Q: This site on a glutaredoxin from Eubacteriales sets exposed hydrophobic and aromatic side chains among acidic ones. How does a binder cover the greasy surface while accommodating the charges around it?

The target is: MKPLHLEVIYAGDHNLSCFYMAEVVEAVAPLFKNSLTWDRVYILKKDGARRFYELSVGLYGEEGVRKKQQYAPIPSIFADGRLLFDQIPPVEELTEAIAGILKTGGE

The starting 72-residue minibinder is: SEEFYEIPEFRRAYLKFLRAFRQFVRERAKISAEEYREFRRLFDEAVAAEYDYEAYLRAVKKLYRYLERVLQ

This is the structural model for those sequences.
């Protein structure tokens, strides 16, 4: 069974909201051990910018991104490429959301 | 506001705040609902000020002082 993979859209430590969202994920992740992996998507770096574009296309389509400049929220949490949170969740809400996905996926 | 991070006075205050903030997130279970609500108000104030150096520095310092009190 593949672990659930979270991605935090991340501008950098200088961005207060980004730092907070990543810290929430970092605090919650150990509760799920090998069932969960996660990473920061550093949008100001080449590989992260590419991934940010890909995730944004998943939300709004190619034309939404290219013609309307509709991008994924910064910060946000994606779970296996799907938007999970567009606002910083409390630790309890993130925990419940992850647990819910793993329970459903485990069926 | 990325350019503010390179200013020594701001960087010192911000890094102190980040250390306290990391602890605050990790100790969430010990934080009352009232304390969390006040934290969010101060946090939102800081975010709203992020493009105005003087206001942002004040907001970050205020938030740091609050976290320091809560965490003792």
């Amino acid at each position: 069974m593949k672990p659930l993979h979270l991605e935090v859209i991340y501008a950098g430590d200088h961005n207060l909201s980004c730092f907070y969202m990543a810290e929430v994920v970092e605090a919650v992740a150990p509760l799920f051990k090998n069932s969960l992996t996660w990473d920061r998507v550093y949008i100001l770096k080449k590989d992260g910018a590419r991934r940010f574009y890909e995730l944004s296309v998943g939300l709004y389509g190619e034309e939404g991104v290219r013609k309307k400049q509709q991008y994924a929220p910064i910060p946000s949490i994606f779970a296996d490429g799907r938007l999970l949170f567009d606002q910083i969740p409390p630790v309890e809400e993130l925990t419940e959301a992850i647990a819910g996905i793993l329970k459903t996926g485990g069926e | 506001s990325e350019e503010f991070y390179e200013i020594p006075e701001f960087r010192r205050a911000y890094l102190k705040f980040l250390r306290a903030f990391r602890q605050f997130v990790r100790e969430r279970a010990k934080i009352s609902a009232e304390e969390y609500r006040e934290f969010r108000r101060l946090f939102d104030e800081a975010v709203a000020a992020e493009y105005d150096y003087e206001a942002y520095l004040r907001a970050v310092k205020k938030l740091y002082r609050y976290l320091e009190r809560v965490l003792q």

A: It relies mainly on its second and third helices, which cover target L16, F19 and Y20 and offer arginines to target E23, E26 and E92. All structures and binding changes here are computed predictions, not measurements. Each trial is compared with the parent, the best design up to that point.

Q: What does Y14A do in binder helix 2?

A: Y14 rests against target H14 and hydrogen-bonds to the backbone of D13 and H14. Predicted affinity falls, and the variant cannot be placed reliably on the target. Alanine is probably too small to hold this loop.

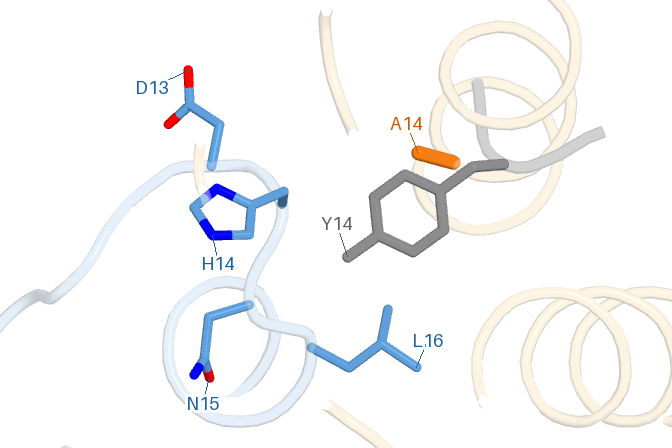
Y14A beside target D13, H14, N15 and L16, with the old side chain gray, the new one orange and target residues blue. In every panel, a dashed line is a polar contact in that particular model; the text goes by what most predictions agree on, which may be fewer bonds.

Q: And E2G, in helix 1?

A: E2 also lies against target H14. The ranking holds steady, so the parent stays. Glycine only grazes H14, while binder Y14 gains contact with target L16 and binder R22 pairs with target E26, perhaps compensating.

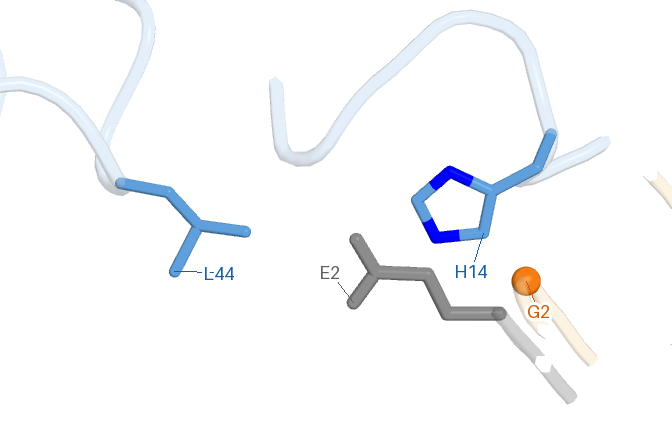
E2G with target H14 and L44.

Q: What about F43E, in helix 3?

A: F43 sits among target L16, S17, Y20 and I88. The mutation is predicted to destabilize the complex, and no dependable binding arrangement emerges. Burying a carboxylate in this largely nonpolar patch is likely costly.

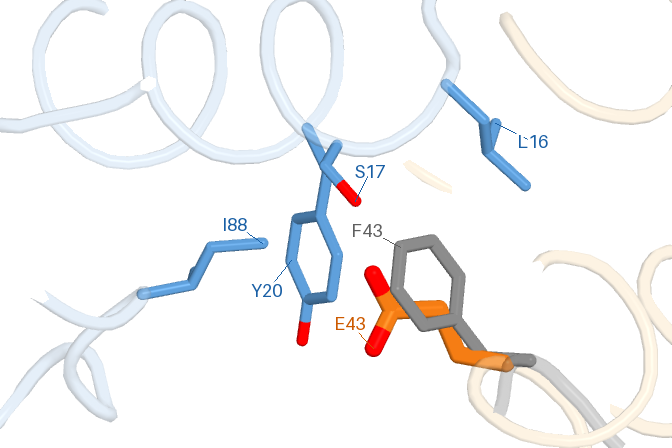
F43E with target L16, S17, Y20 and I88.

Q: How do Y5Q and V25R fare together?

A: Y5, in helix 1, has no consistent target contact, while V25, in helix 2, nestles against target Y20, E23 and V24. The pair ranks lower, with an uncertain placement. Arginine may crowd the valine's niche, but the two effects cannot be separated.

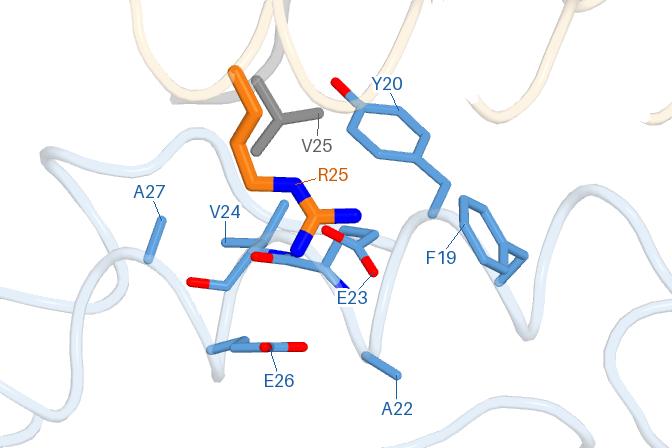
V25R, laid onto the parent's pose, with target residues including Y20, E23 and V24.

Q: What happens with R40K, in helix 3?

A: R40 just skims target Y20 and I88. Predicted affinity is essentially unchanged. Lysine finds no regular partner, and there is apparently little to lose.

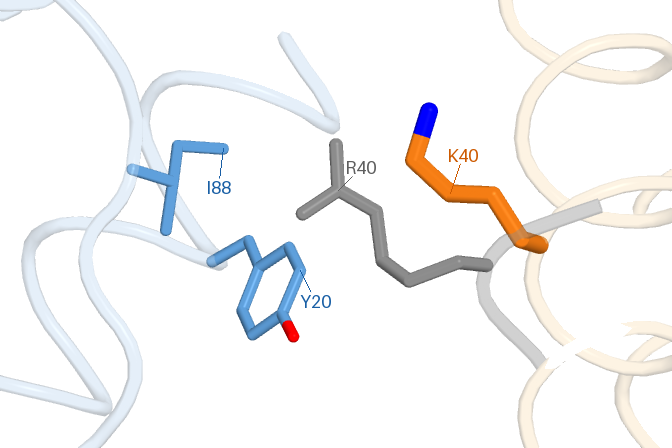
R40K with target Y20 and I88.

Q: And F21I, in helix 2?

A: F21 presses against target L16, F19 and Y20. Predicted affinity rises sharply, and this variant becomes the parent. Isoleucine keeps only the F19 contact, but binder Y14 gains a hydrogen bond to the target's L16 backbone. The ring may be too bulky here, with a smaller hydrophobic group letting the helix settle better.

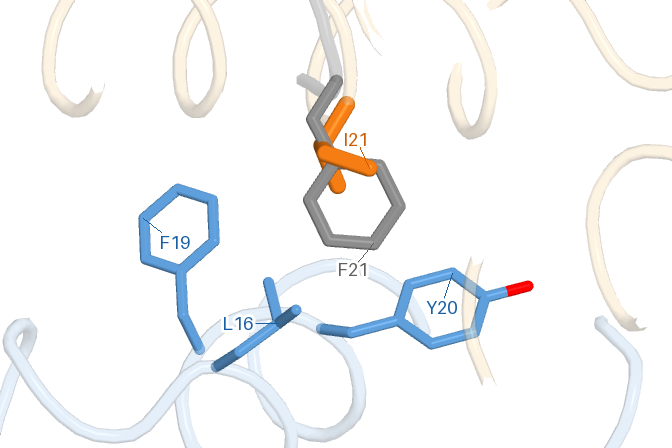
F21I with target L16, F19 and Y20.

Q: What does Y14W do on that parent?

A: Y14 now bonds to the backbone of target D13, H14 and L16 and leans on H14. The variant ranks about level and is not kept. Tryptophan only brushes H14 and L16, while binder F43 gains contact with target S17. Taken with the alanine result, this suggests that aromatic bulk matters more than those particular hydrogen bonds.

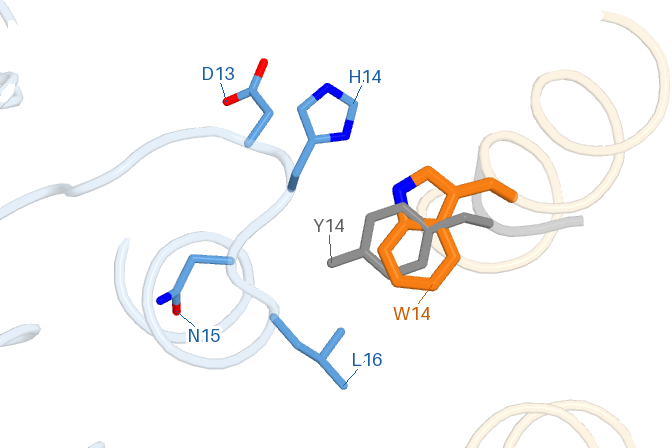
Y14W with target D13, H14, N15 and L16.

Q: How about Y5L with Q23E?

A: In this parent Y5 touches target H14, while Q23, in helix 2, has no lasting target contact. The pair matches the parent in silico. Leucine still meets H14, the new glutamate stays unengaged, and binder Y14 loses its bond to target L16 at no evident net cost.

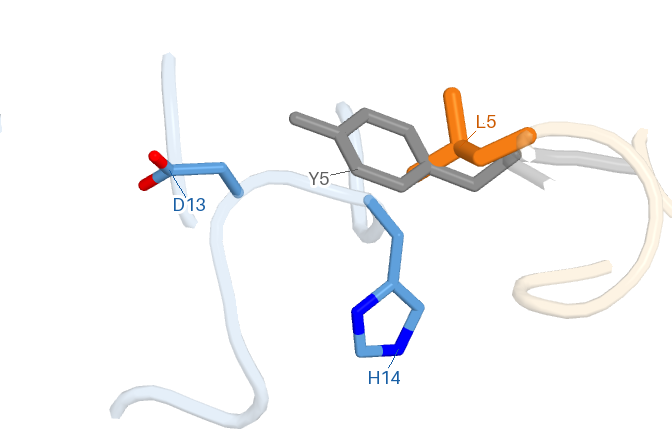
Y5L with target D13 and H14.

Q: And A29G, further along helix 2?

A: A29 makes no sustained contact with the target. The ranking hardly moves. Glycine makes none either, and its extra flexibility seems tolerated.

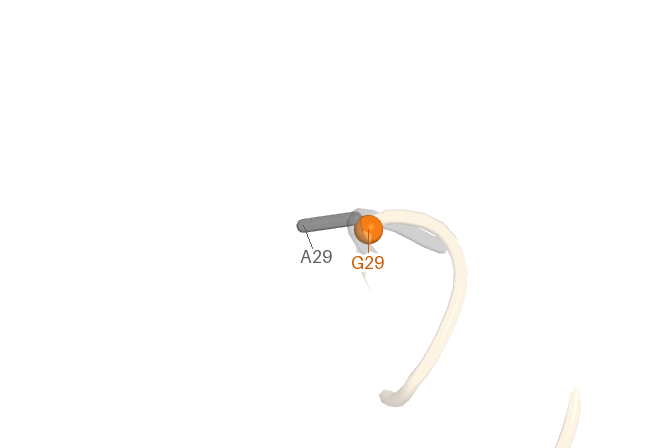
A29G, with no target residue close enough to draw.

Q: What comes of R22K, in the same helix?

A: R22 lies along target E23 and forms a salt bridge with it. Predicted affinity stays about the same. Lysine preserves both interactions, although binder V25 slips off target V24. Either positive side chain appears to serve.

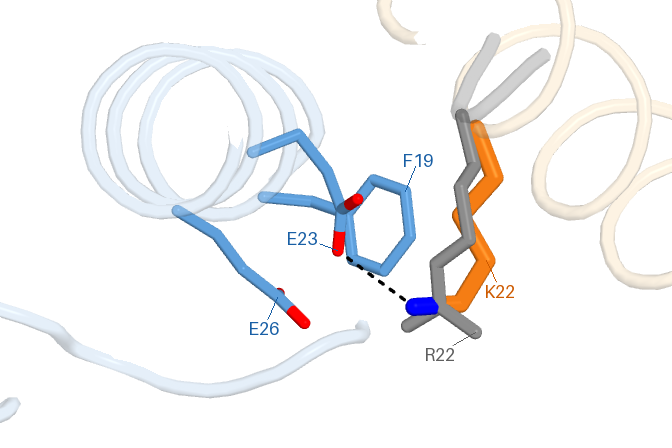
R22K with target F19, E23 and E26.

Q: And R40Q?

A: In the current parent, R40 rests on target Y20. The variant performs comparably in silico. Glutamine scarcely reaches Y20, but binder I21 picks up that ring, possibly offsetting the loss.

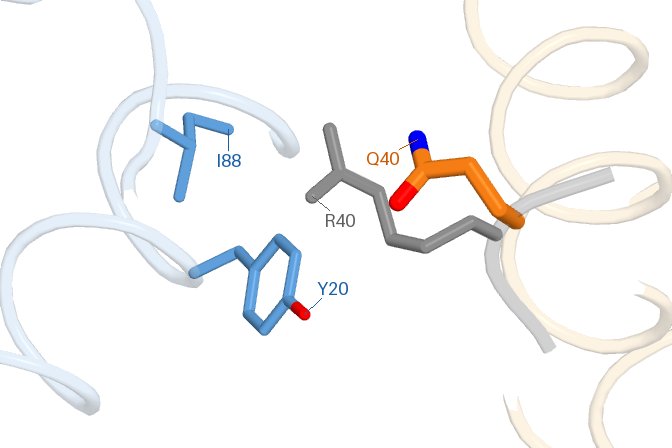
R40Q with target Y20 and I88.

Q: What about I21V with R28S, both in helix 2?

A: I21 contacts target F19, and R28 forms a salt bridge with target E92. The pair outperforms the parent in silico, and both mutations are carried forward. Valine retains F19, while serine gives up the salt bridge and sits against target V91. Smaller side chains may fit more closely, though neither mutation can be credited alone.

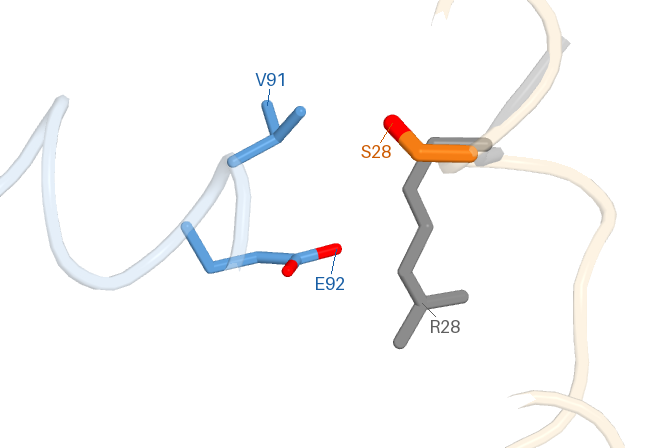
R28S with target V91 and E92.

Q: How does Y56W, in helix 4, fare?

A: Y56 lightly touches target H14 and L16. This variant ranks lower. Tryptophan grazes only L16, and although binder F43 gains target S17, binder Y14 loses its packing against target H14 and its backbone bonds to D13 and L16. The larger ring may disturb how the neighbouring tyrosine sits on the loop.

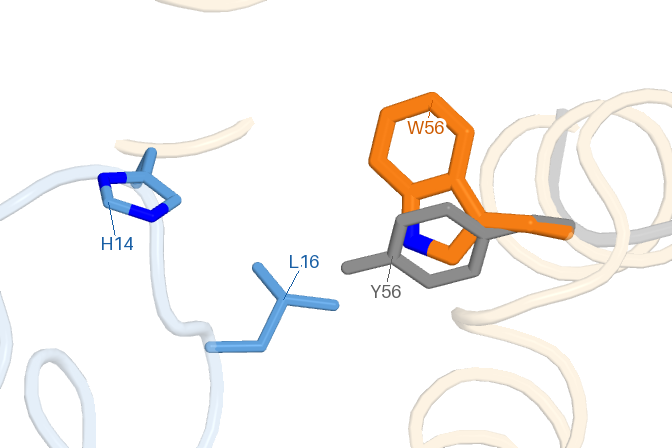
Y56W with target H14 and L16.

Q: And F17L, back in helix 2?

A: F17 leans on target L16. The mutation is predicted to stabilize the complex and joins the parent. Leucine keeps that contact, and binder Y14, V21 and R22 gain contacts with target L16, Y20 and F19 respectively, while binder R40 leaves Y20. Trimming the ring plausibly lets the rest of the helix draw closer.

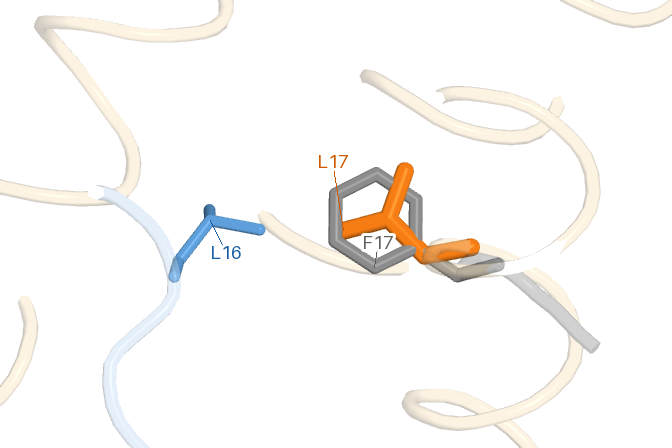
F17L with target L16.

Q: What do L18E and R40F do together?

A: L18, in helix 2, covers target F19, and R40 now hydrogen-bonds to the backbone of target I88. Predicted affinity falls steeply. Glutamate still touches F19 but brings its negative charge near target D13, and phenylalanine trades the backbone bond for contact with target Y20. Binder S28 gains a hydrogen bond to target E92, while binder Y36 loses target P90. Charge repulsion is a plausible cause, but R40F may contribute too.

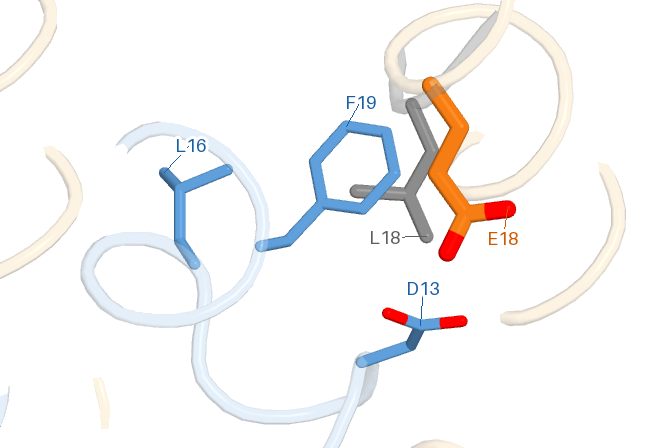
L18E with target D13, L16 and F19.

Q: What about V47E, in helix 3?

A: V47 has only glancing contact with target L16 and S17. The variant ranks alongside the parent. Glutamate hydrogen-bonds to S17, but the cost of shedding water may cancel the benefit.

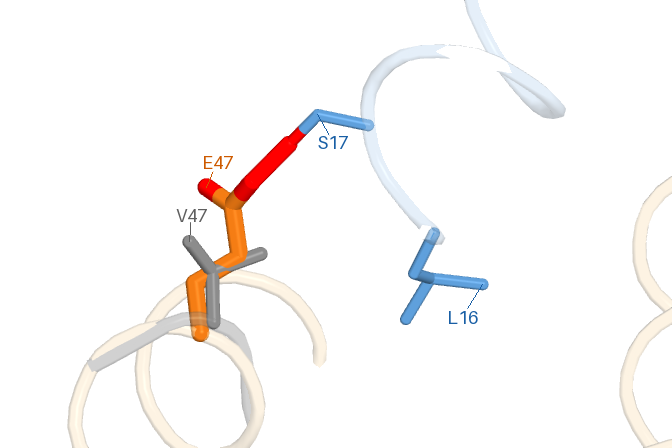
V47E with target L16 and S17.

Q: And E6K, in helix 1?

A: E6 has no regular partner on the target. Predicted affinity shows no real change. Lysine finds none either, so the reversed charge probably lies too far away to matter.

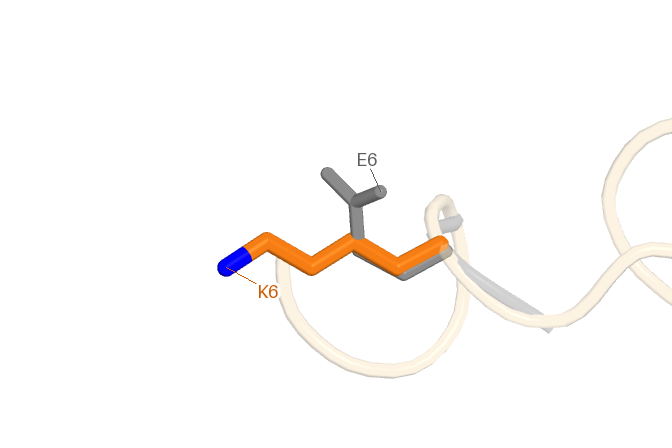
E6K, with no target residue near enough to show.

Q: Which design ranks highest overall?

A: The one carrying F17L, F21V and R28S, which ranks far above the start and has a confidently predicted interface: SEEFYEIPEFRRAYLKLLRAVRQFVRESAKISAEEYREFRRLFDEAVAAEYDYEAYLRAVKKLYRYLERVLQ

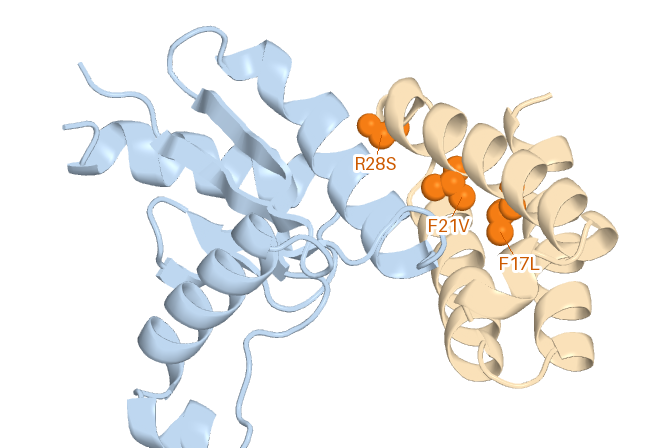
The final complex, with the target pale blue, the binder pale orange and side chains that differ from the start as orange spheres.

Q: So what does this target want from a binder?

A: The predictions favor aliphatic side chains of modest size at binder positions 17, 18, 21 and 25, over target L16, F19, Y20 and V24. At 17 and 21, they outrank phenylalanine. Aromatics suit the flanks, with binder Y14 on the target's H14 loop, F39 on target Y20, F43 among target L16, Y20 and I88, and Y36 on target P90. Either arginine or lysine at binder position 22 pairs with target E23, whereas the salt bridge from position 28 appears dispensable, at least alongside V21.

The predictions argue against stripping the ring from binder position 14, putting an acid at 43, or enlarging 56 to tryptophan. Less certainly, since each comes paired with another mutation, they also disfavor arginine at 25 and an acid at 18, close to target D13.